# A minibinder against a Lactobacillaceae DNA lyase

The target was a DNA-(apurinic or apyrimidinic site) lyase from Lactobacillaceae, possibly a single domain of the full protein. The binder was a miniprotein of 63 residues.

Target sequence: MRTIGPEPVAEQLTLAYMTATFGKSKKMIKPLLLDQSKIAGIGNIYADETLWMSKIHPMRPANSLTTDEIATLRQNIIDEMAMAIKGHGTTVHSFSTAFGEAGQFQNHLHVYGREGEPCERCGTIIEKIKVAQRGTHFCPLEQRL

Starting design: MPRLYIGVKDKDGDQVVREASAEKLSDTRARVTFEVDGETRTIEAPIENGRLVDNEDYSFVLQ

Predicted starting complex, target first:
């Protein structure tokens, strides 16, 4: 892979980019979020958390996302990255490795590693499945196919 | 009536989701049928605690 996607900051990860890149893809949204050629710096924890914040099931075909879902997902990705960077004092590129390590993730976790616990929004028990060979955590009531 | 979905890799290597049907073969095994790449595919999957068990090749969602 020779290209890296835009950083998850407002001036690079534009709504037009998200719409053009994800709105036409038949692939599941979570594998696309993890693809560094699509968006730089999103690891497994961050993908699960931002999808939960957006109420999008990780197996949703990217082209099934509505305009509102794409806009919400974009904003949640940007906001969560900004909070994480502020807490660490580093750039996005330096921070992408840190998201792979749960002990260095400073934002509150809502689903990651919390299977068997109630969803903080609706009380439904968080589930864990494998998606593209990655442990994937989600709220089955709020994040639907 | 709940619907069964399977996450599976297509011929191009992309992870895709398809609606599937399941036939219980025993308390611990089910036959799962779905269409991918223009073909009907059938697999057997284990059942644990009343749920189809995910593996490296397949993800199951009942909703």
């Amino acid at each position: 892979m020779r290209t890296i996607g835009p950083e998850p900051v407002a001036e690079q990860l534009t709504l037009a980019y998200m719409t053009a890149t994800f709105g036409k893809s038949k692939k599941m949204i979570k594998p696309l979020l993890l693809d560094q050629s699509k968006i730089a710096g999103i690891g497994n924890i961050y993908a699960d958390e931002t999808l939960w914040m957006s109420k999008i099931h990780p197996m949703r075909p990217a082209n099934s996302l509505t305009t509102d879902e794409i806009a919400t997902l974009r904003q949640n990705i940007i906001d969560e990255m900004a909070m994480a960077i502020k807490g660490h004092g580093t750039t996005v590129h330096s921070f992408s490795t840190a998201f792979g390590e749960a002990g260095q993730f400073q934002n509150h976790l809502h689903v990651y590693g919390r299977e068997g616990e109630p969803c903080e929004r609706c009380g439904t028990i968080i589930e864990k499945i494998k998606v593209a060979q990655r442990g994937t955590h989600f709220c089955p009531l709020e994040q639907r196919l | 009536m709940p619907r069964l979905y399977i996450g599976v890799k297509d011929k191009d290597g992309d992870q895709v989701v398809r609606e599937a049907s399941a036939e219980k073969l025993s308390d611990t095994r089910a036959r799962v049928t779905f269409e991918v790449d223009g073909e009907t595919r059938t697999i057997e999957a284990p059942i644990e605690n009343g749920r189809l068990v995910d593996n490296e090749d397949y993800s199951f969602v009942l909703q």

All structures and effects described here were computed, with each design judged at its predicted interface, and none was measured.

The starting design met the target mainly through strands 1, 2 and 6 and neighbouring loops. Binder D10 and D12 formed salt bridges with target K26, and binder D14 with target K27. On strand 2, Q15 made a backbone hydrogen bond with target M28 and lay against M28 and A132, while V17 rested on target M59 and P61.

Along the target strand running from E127 to V131, binder R51 paired with E127, and binder D54 touched I129 and hydrogen-bonded to the K130 backbone. Binder E56 lay against target Q133. On strand 6, S59 also bonded to the target K130 backbone, and both S59 and V61 contacted target M59. Binder Y5, V61 and Q63 gathered around target L145.

Each variant carried one edit and was compared with the current lead, the best design up to that point.

## V17I

V17I, on binder strand 2, underperformed badly in silico. Valine had rested against target M59 and P61, whereas the isoleucine variant could not be placed on the target with confidence. Isoleucine keeps valine's branching and adds just one carbon, so the result suggested a close fit with little spare room, although there was no reliable structure to confirm this. The starting design remained the lead.

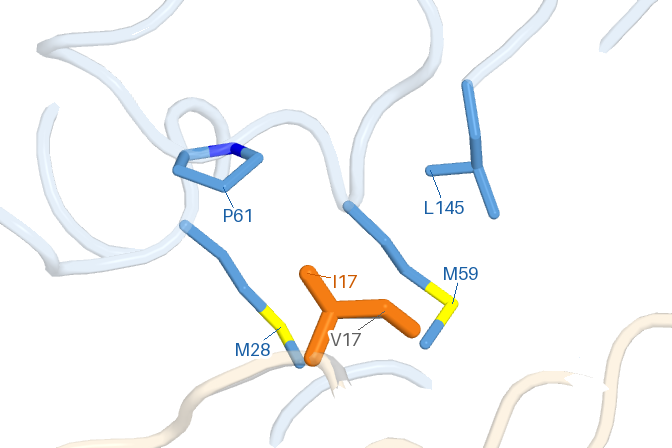
V17I near target M28, M59, P61 and L145, with the old side chain in gray, the new one in orange and target residues in blue. Here and below, any dashes link polar atoms that lie close in one sampled model; only those that persist from model to model count as bonds in the text.

## Q15M

Q15M, also on strand 2, was predicted to be harmless but brought no gain. Methionine preserved glutamine's contacts with target M28 and A132, though the backbone hydrogen bond to M28 disappeared. A flexible nonpolar chain may have suited these nonpolar neighbours well enough to offset that loss. The edit was not kept.

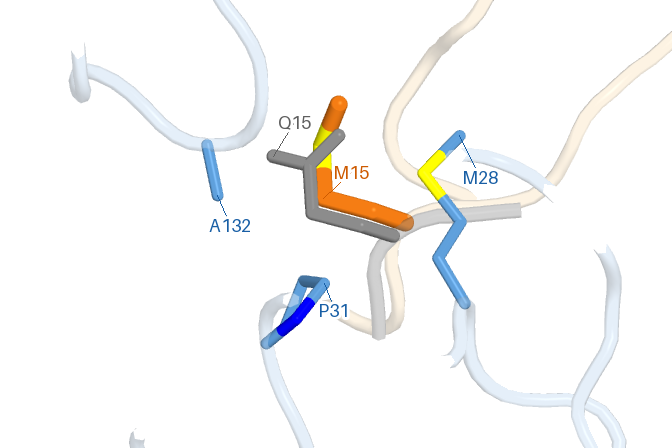
Q15M with target M28, P31 and A132.

## I6Y

The strand 1 edit I6Y came out behind in the prediction. Both isoleucine and tyrosine only grazed target M59, and the differences appeared elsewhere. Binder Q15 lost its packing against target M28, and binder D54 lost its hold on target I129 and the K130 backbone. New contacts from binder V17 to target M28, E56 to the K130 backbone and S59 to I129 did not compensate. The larger ring may have shifted how the binder sat, and it was dropped.

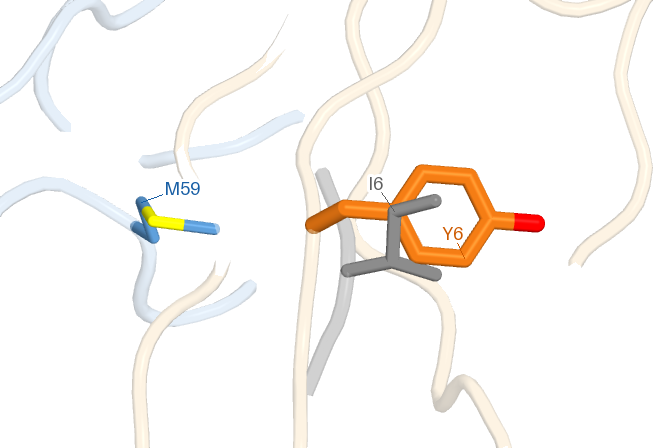
I6Y beside target M59.

## D54M

D54M, in a binder loop, was inferior by the score. Methionine still lay against target I129 but could not reproduce aspartate's hydrogen bond to the K130 backbone. A long nonpolar side chain seemed a poor match for this spot beside the target strand, and the lead was unchanged.

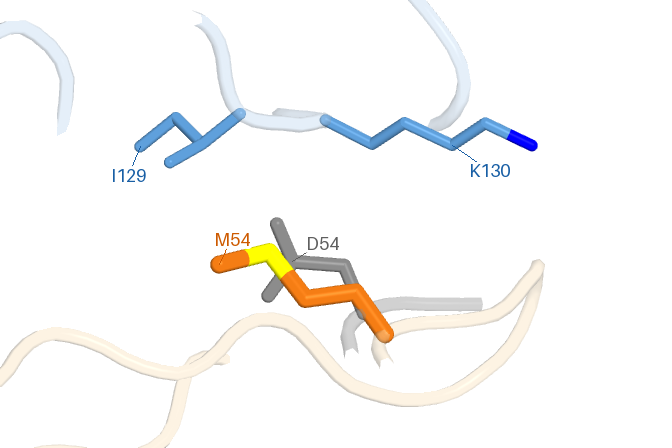
D54M with target I129 and K130.

## G7Q

G7Q, on strand 1, was expected to hurt. Glycine had made only glancing contact with target M28 and M59. Glutamine pressed against these and V131, and hydrogen-bonded to the target backbone at K130 and A132, while binder V17 gained contact with M28.

However, binder Q15 lost its backbone bond to target M28, R51 its salt bridge to target E127, and D54 its contact with target I129. The new side chain probably acted as a wedge, making local contacts at the expense of the wider fit. Glycine stayed.

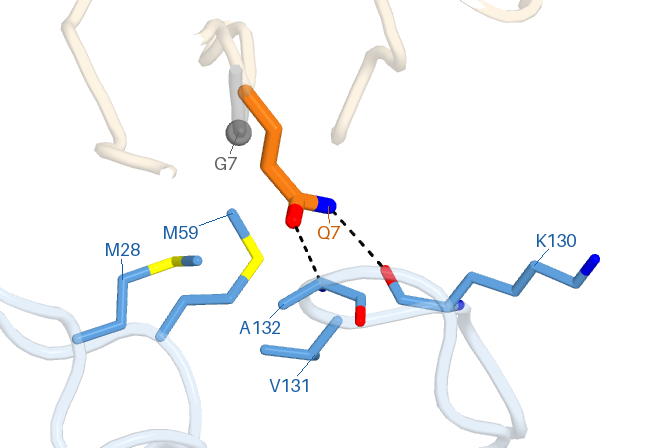
G7Q among target M28, M59, K130, V131 and A132.

## Q63Y

Q63Y, at the end of strand 6, fell far behind in the prediction. Glutamine had lain against target R144 and L145 and hydrogen-bonded to the L145 backbone. With tyrosine, no dependable binding arrangement emerged. A rigid ring may have been unable to supply the same polar contact with the end of the target chain, and the edit was discarded.

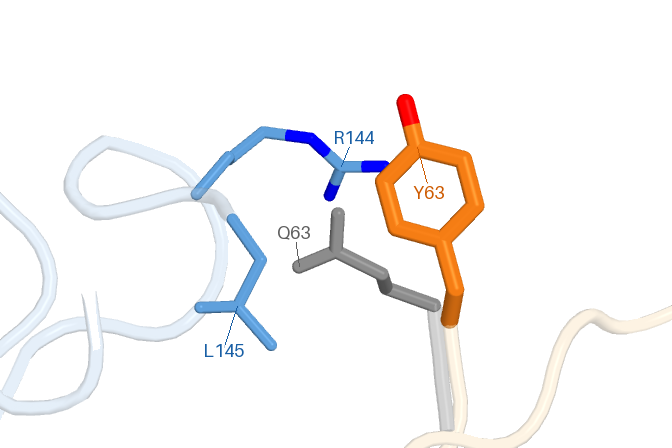
Q63Y laid onto the earlier design's pose, beside target R144 and L145.

## Q63M

Q63M was predicted to be very harmful, and it too left the binder's placement uncertain. Methionine is flexible and close to glutamine in size, so bulk alone was an unlikely explanation. Both replacements lacked the amide, which suggested that glutamine's hydrogen bond to target L145 mattered. The lead retained Q63.

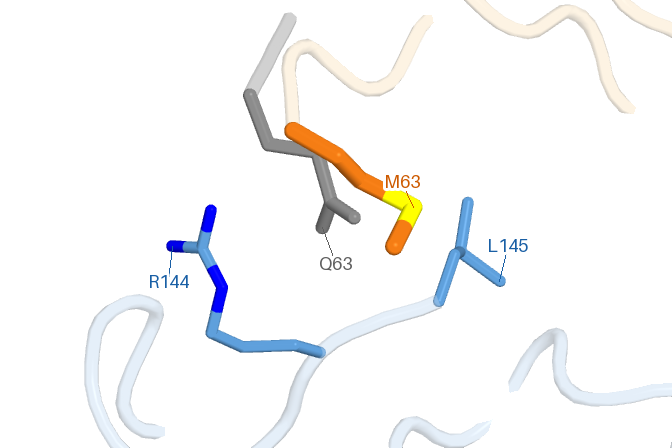
Q63M laid onto the earlier design's pose, next to target R144 and L145.

## G7E

G7E was greatly inferior by the score. Where glycine had sat lightly against target M28 and M59, glutamate yielded no trustworthy complex. It presumably brought the same crowding as glutamine, along with a negative charge facing methionines and backbone carbonyls. Unlike glutamine, its side chain could not donate hydrogen bonds to those carbonyls. Glycine was again retained.

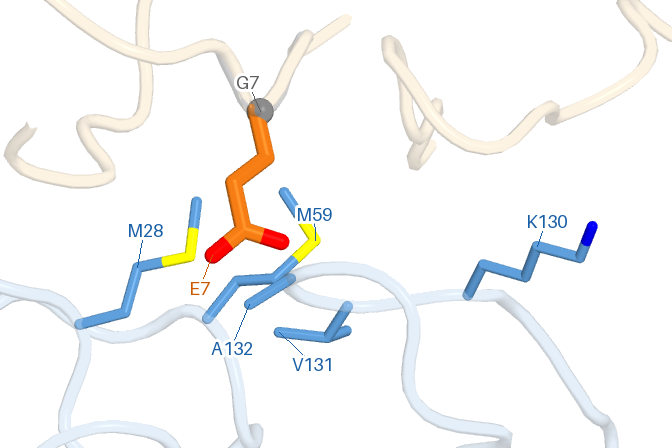
G7E laid onto the earlier design's pose, among target M28, M59, K130, V131 and A132.

## D54S

The loop edit D54S outperformed the starting design in silico. Serine only brushed target I129 and K130, giving up aspartate's packing and its hydrogen bond to the target backbone. Meanwhile, nearby binder E56 gained a salt bridge with target K130.

A small, neutral polar residue may have let the loop settle so that E56 could reach the lysine. Since serine and methionine both gave up the hydrogen bond, its loss alone could not explain the earlier D54M result. This variant became the current lead.

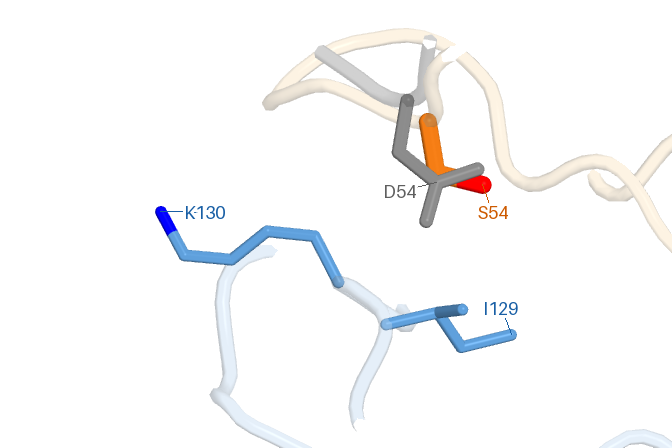
D54S beside target I129 and K130.

## D14Y

D14Y, on strand 2, underperformed the current lead in silico. Tyrosine lay against target K26 and K27, but aspartate's salt bridge with K27 was gone. Against adjacent lysines, a complementary charge appeared to be worth more than a broad aromatic surface. The lead kept D14.

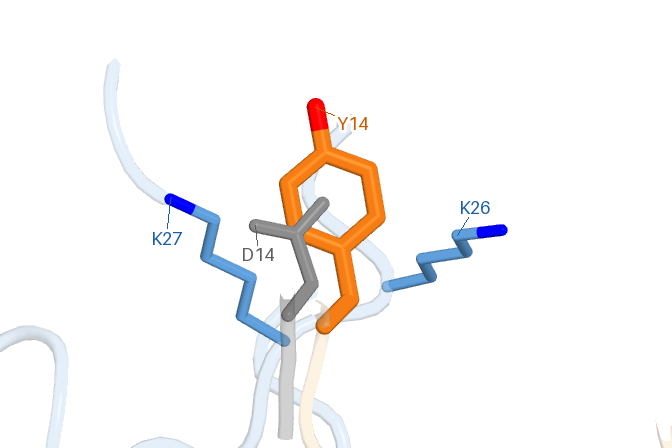
D14Y with target K26 and K27.

## V61I

On strand 6, V61I came out behind in the prediction. Isoleucine retained valine's contacts with target M59 and L145 and also reached H57, I129 and F138. These additions did not explain the setback, though the extra carbon may have crowded a site that valine already filled adequately. The edit was set aside.

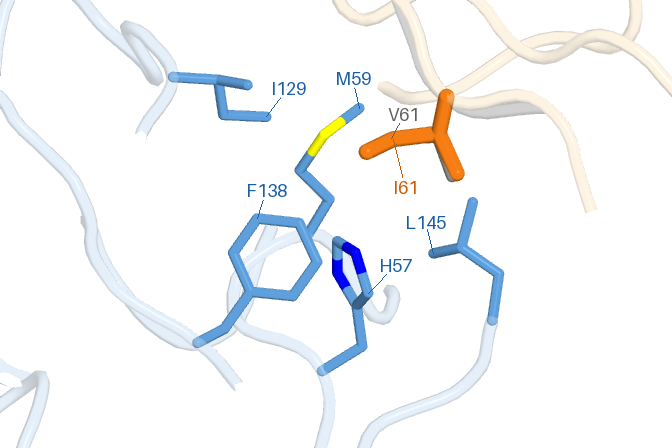
V61I among target H57, M59, I129, F138 and L145.

## E56D

E56D, in the same loop as S54, was predicted to be helpful. In the current lead, glutamate formed a salt bridge with target K130 but no longer lay against Q133. Aspartate kept the bridge and restored the Q133 contact. Being one carbon shorter, it may have held the same charge closer to the loop, with less flexibility to surrender on binding. The new lead carried D54S and E56D.

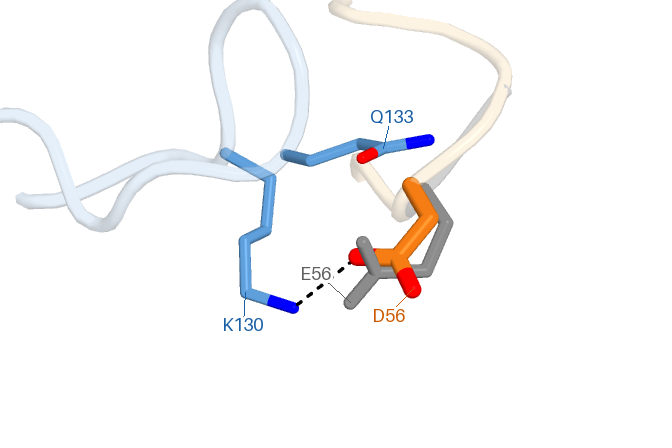
E56D with target K130 and Q133.

## V16H

The strand 2 edit V16H was expected to hurt substantially. Valine had packed against target K26 in the current lead, whereas histidine only skimmed K26 and M28. Binder D10 also lost its salt bridge to K26. Valine favors strand geometry and may have helped position the lysine's long chain for that bridge, a role the polar ring apparently filled poorly. V16 was retained.

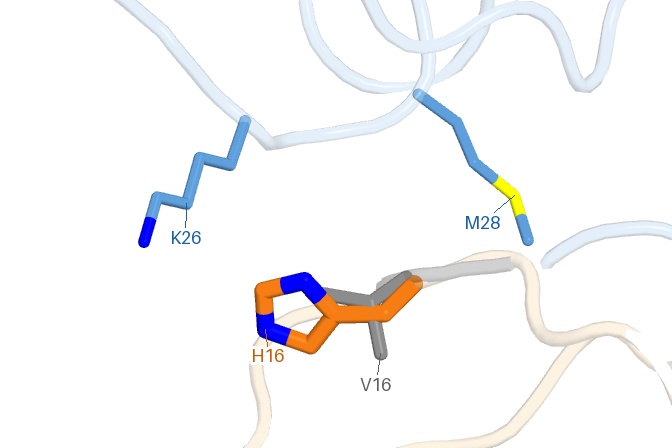
V16H near target K26 and M28.

## N55E

N55E, between binder S54 and D56, was inferior by the score. Asparagine and glutamate alike made only marginal contact with target K130, so the added charge gained no salt bridge. The contacts left the decline unexplained, although a changed loop shape or repulsion from D56 was possible. The lead stayed as it was.

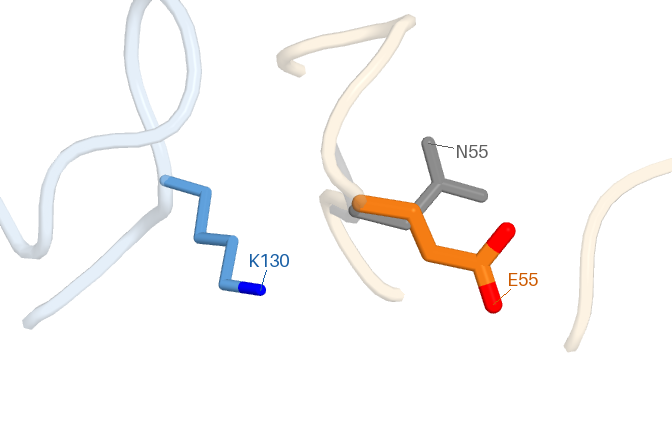
N55E near target K130.

## Q15W

Q15W came out ahead in the prediction. In the current lead, glutamine contacted target M28, P31 and A132 and made the backbone hydrogen bond with M28. Tryptophan preserved all of this and extended to target Q133.

Its broad, flat ring probably covered this largely nonpolar patch more fully. Methionine had made no difference in the starting design, so shape and an intact backbone bond seemed to matter beyond hydrophobicity alone. Q15W joined D54S and E56D in the lead.

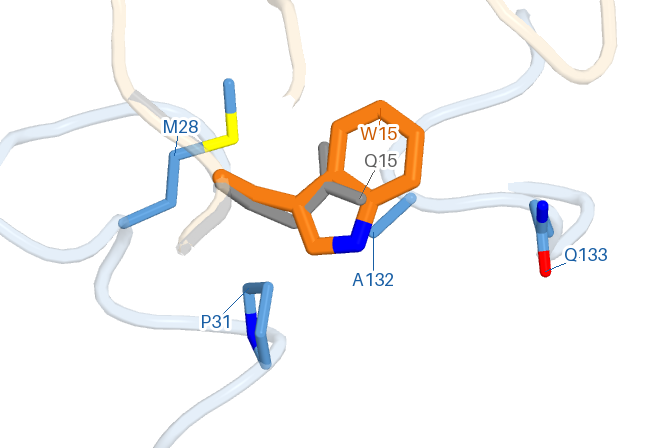
Q15W with target M28, P31, A132 and Q133.

## D12L

The loop edit D12L was neutral in silico. Aspartate had formed a salt bridge with target K26, while leucine made no lasting contact with the target. The bridge was apparently dispensable, perhaps because binder D10 could pair with the same lysine. With nothing gained, the edit was not carried forward.

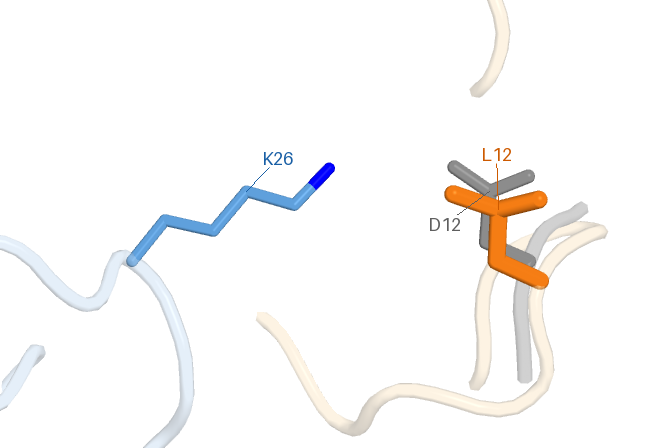
D12L near target K26.

## S54I

S54I underperformed the current lead by a wide margin in silico. Isoleucine packed against target I129 and K130, which serine had only brushed, but binder W15 lost contact with target P31 and binder D56 with target Q133. The branched side chain may have propped the loop away and shifted the binder. Together with D54M, this suggested that bulky nonpolar residues did not suit the position. Serine stayed.

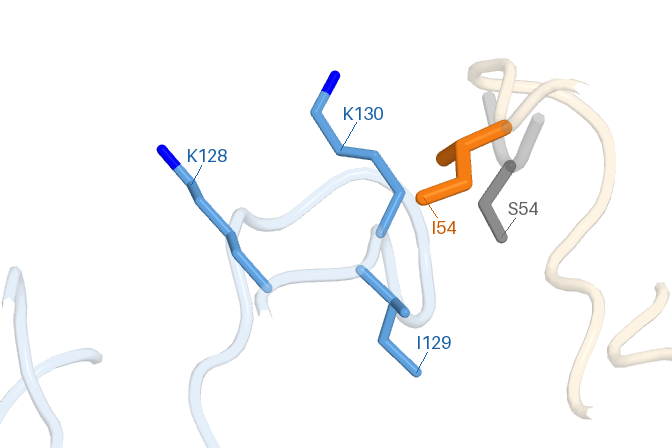
S54I beside target K128, I129 and K130.

## The final design

The best design overall combined D54S, E56D and Q15W. It was far superior to the starting design by the score, and its interface was predicted with confidence.

Final design: MPRLYIGVKDKDGDWVVREASAEKLSDTRARVTFEVDGETRTIEAPIENGRLVSNDDYSFVLQ

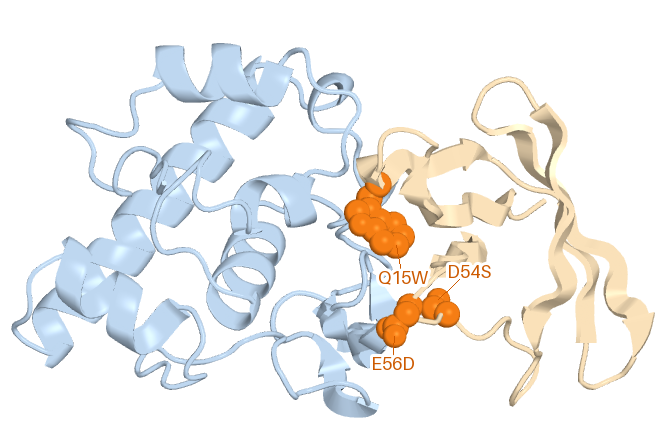
The whole final complex, with the target in pale blue, the binder in pale orange and side chains that differ from the start as orange spheres.

## What the target wanted from a binder

The predictions favored a close fit around target M59, with valines at binder positions 17 and 61 and glycine at 7. Even modest enlargement was penalized there. Extra bulk was rewarded at position 15, where tryptophan spread across target M28, P31, A132 and Q133. At position 63, glutamine was preferred, probably for its hydrogen bond to the target L145 backbone.

Around the target's lysines, the predictions favored well-placed acids: aspartate at binder position 14 for K27 and at 56 for K130. Small, polar serine suited position 54, and valine at 16 appeared to support the pairing of binder D10 with target K26. The charge at position 12 was optional. Binder Y5, D10, R51 and S59 also contacted the target, but were never varied.

The changes to avoid were bulky nonpolar residues at binder position 54, long side chains at 7, the rings tried at 6, 14 and 16, glutamate at 55 and loss of the amide at 63. Added contacts were predicted to help only where the surrounding interface stayed intact, and even that was no guarantee.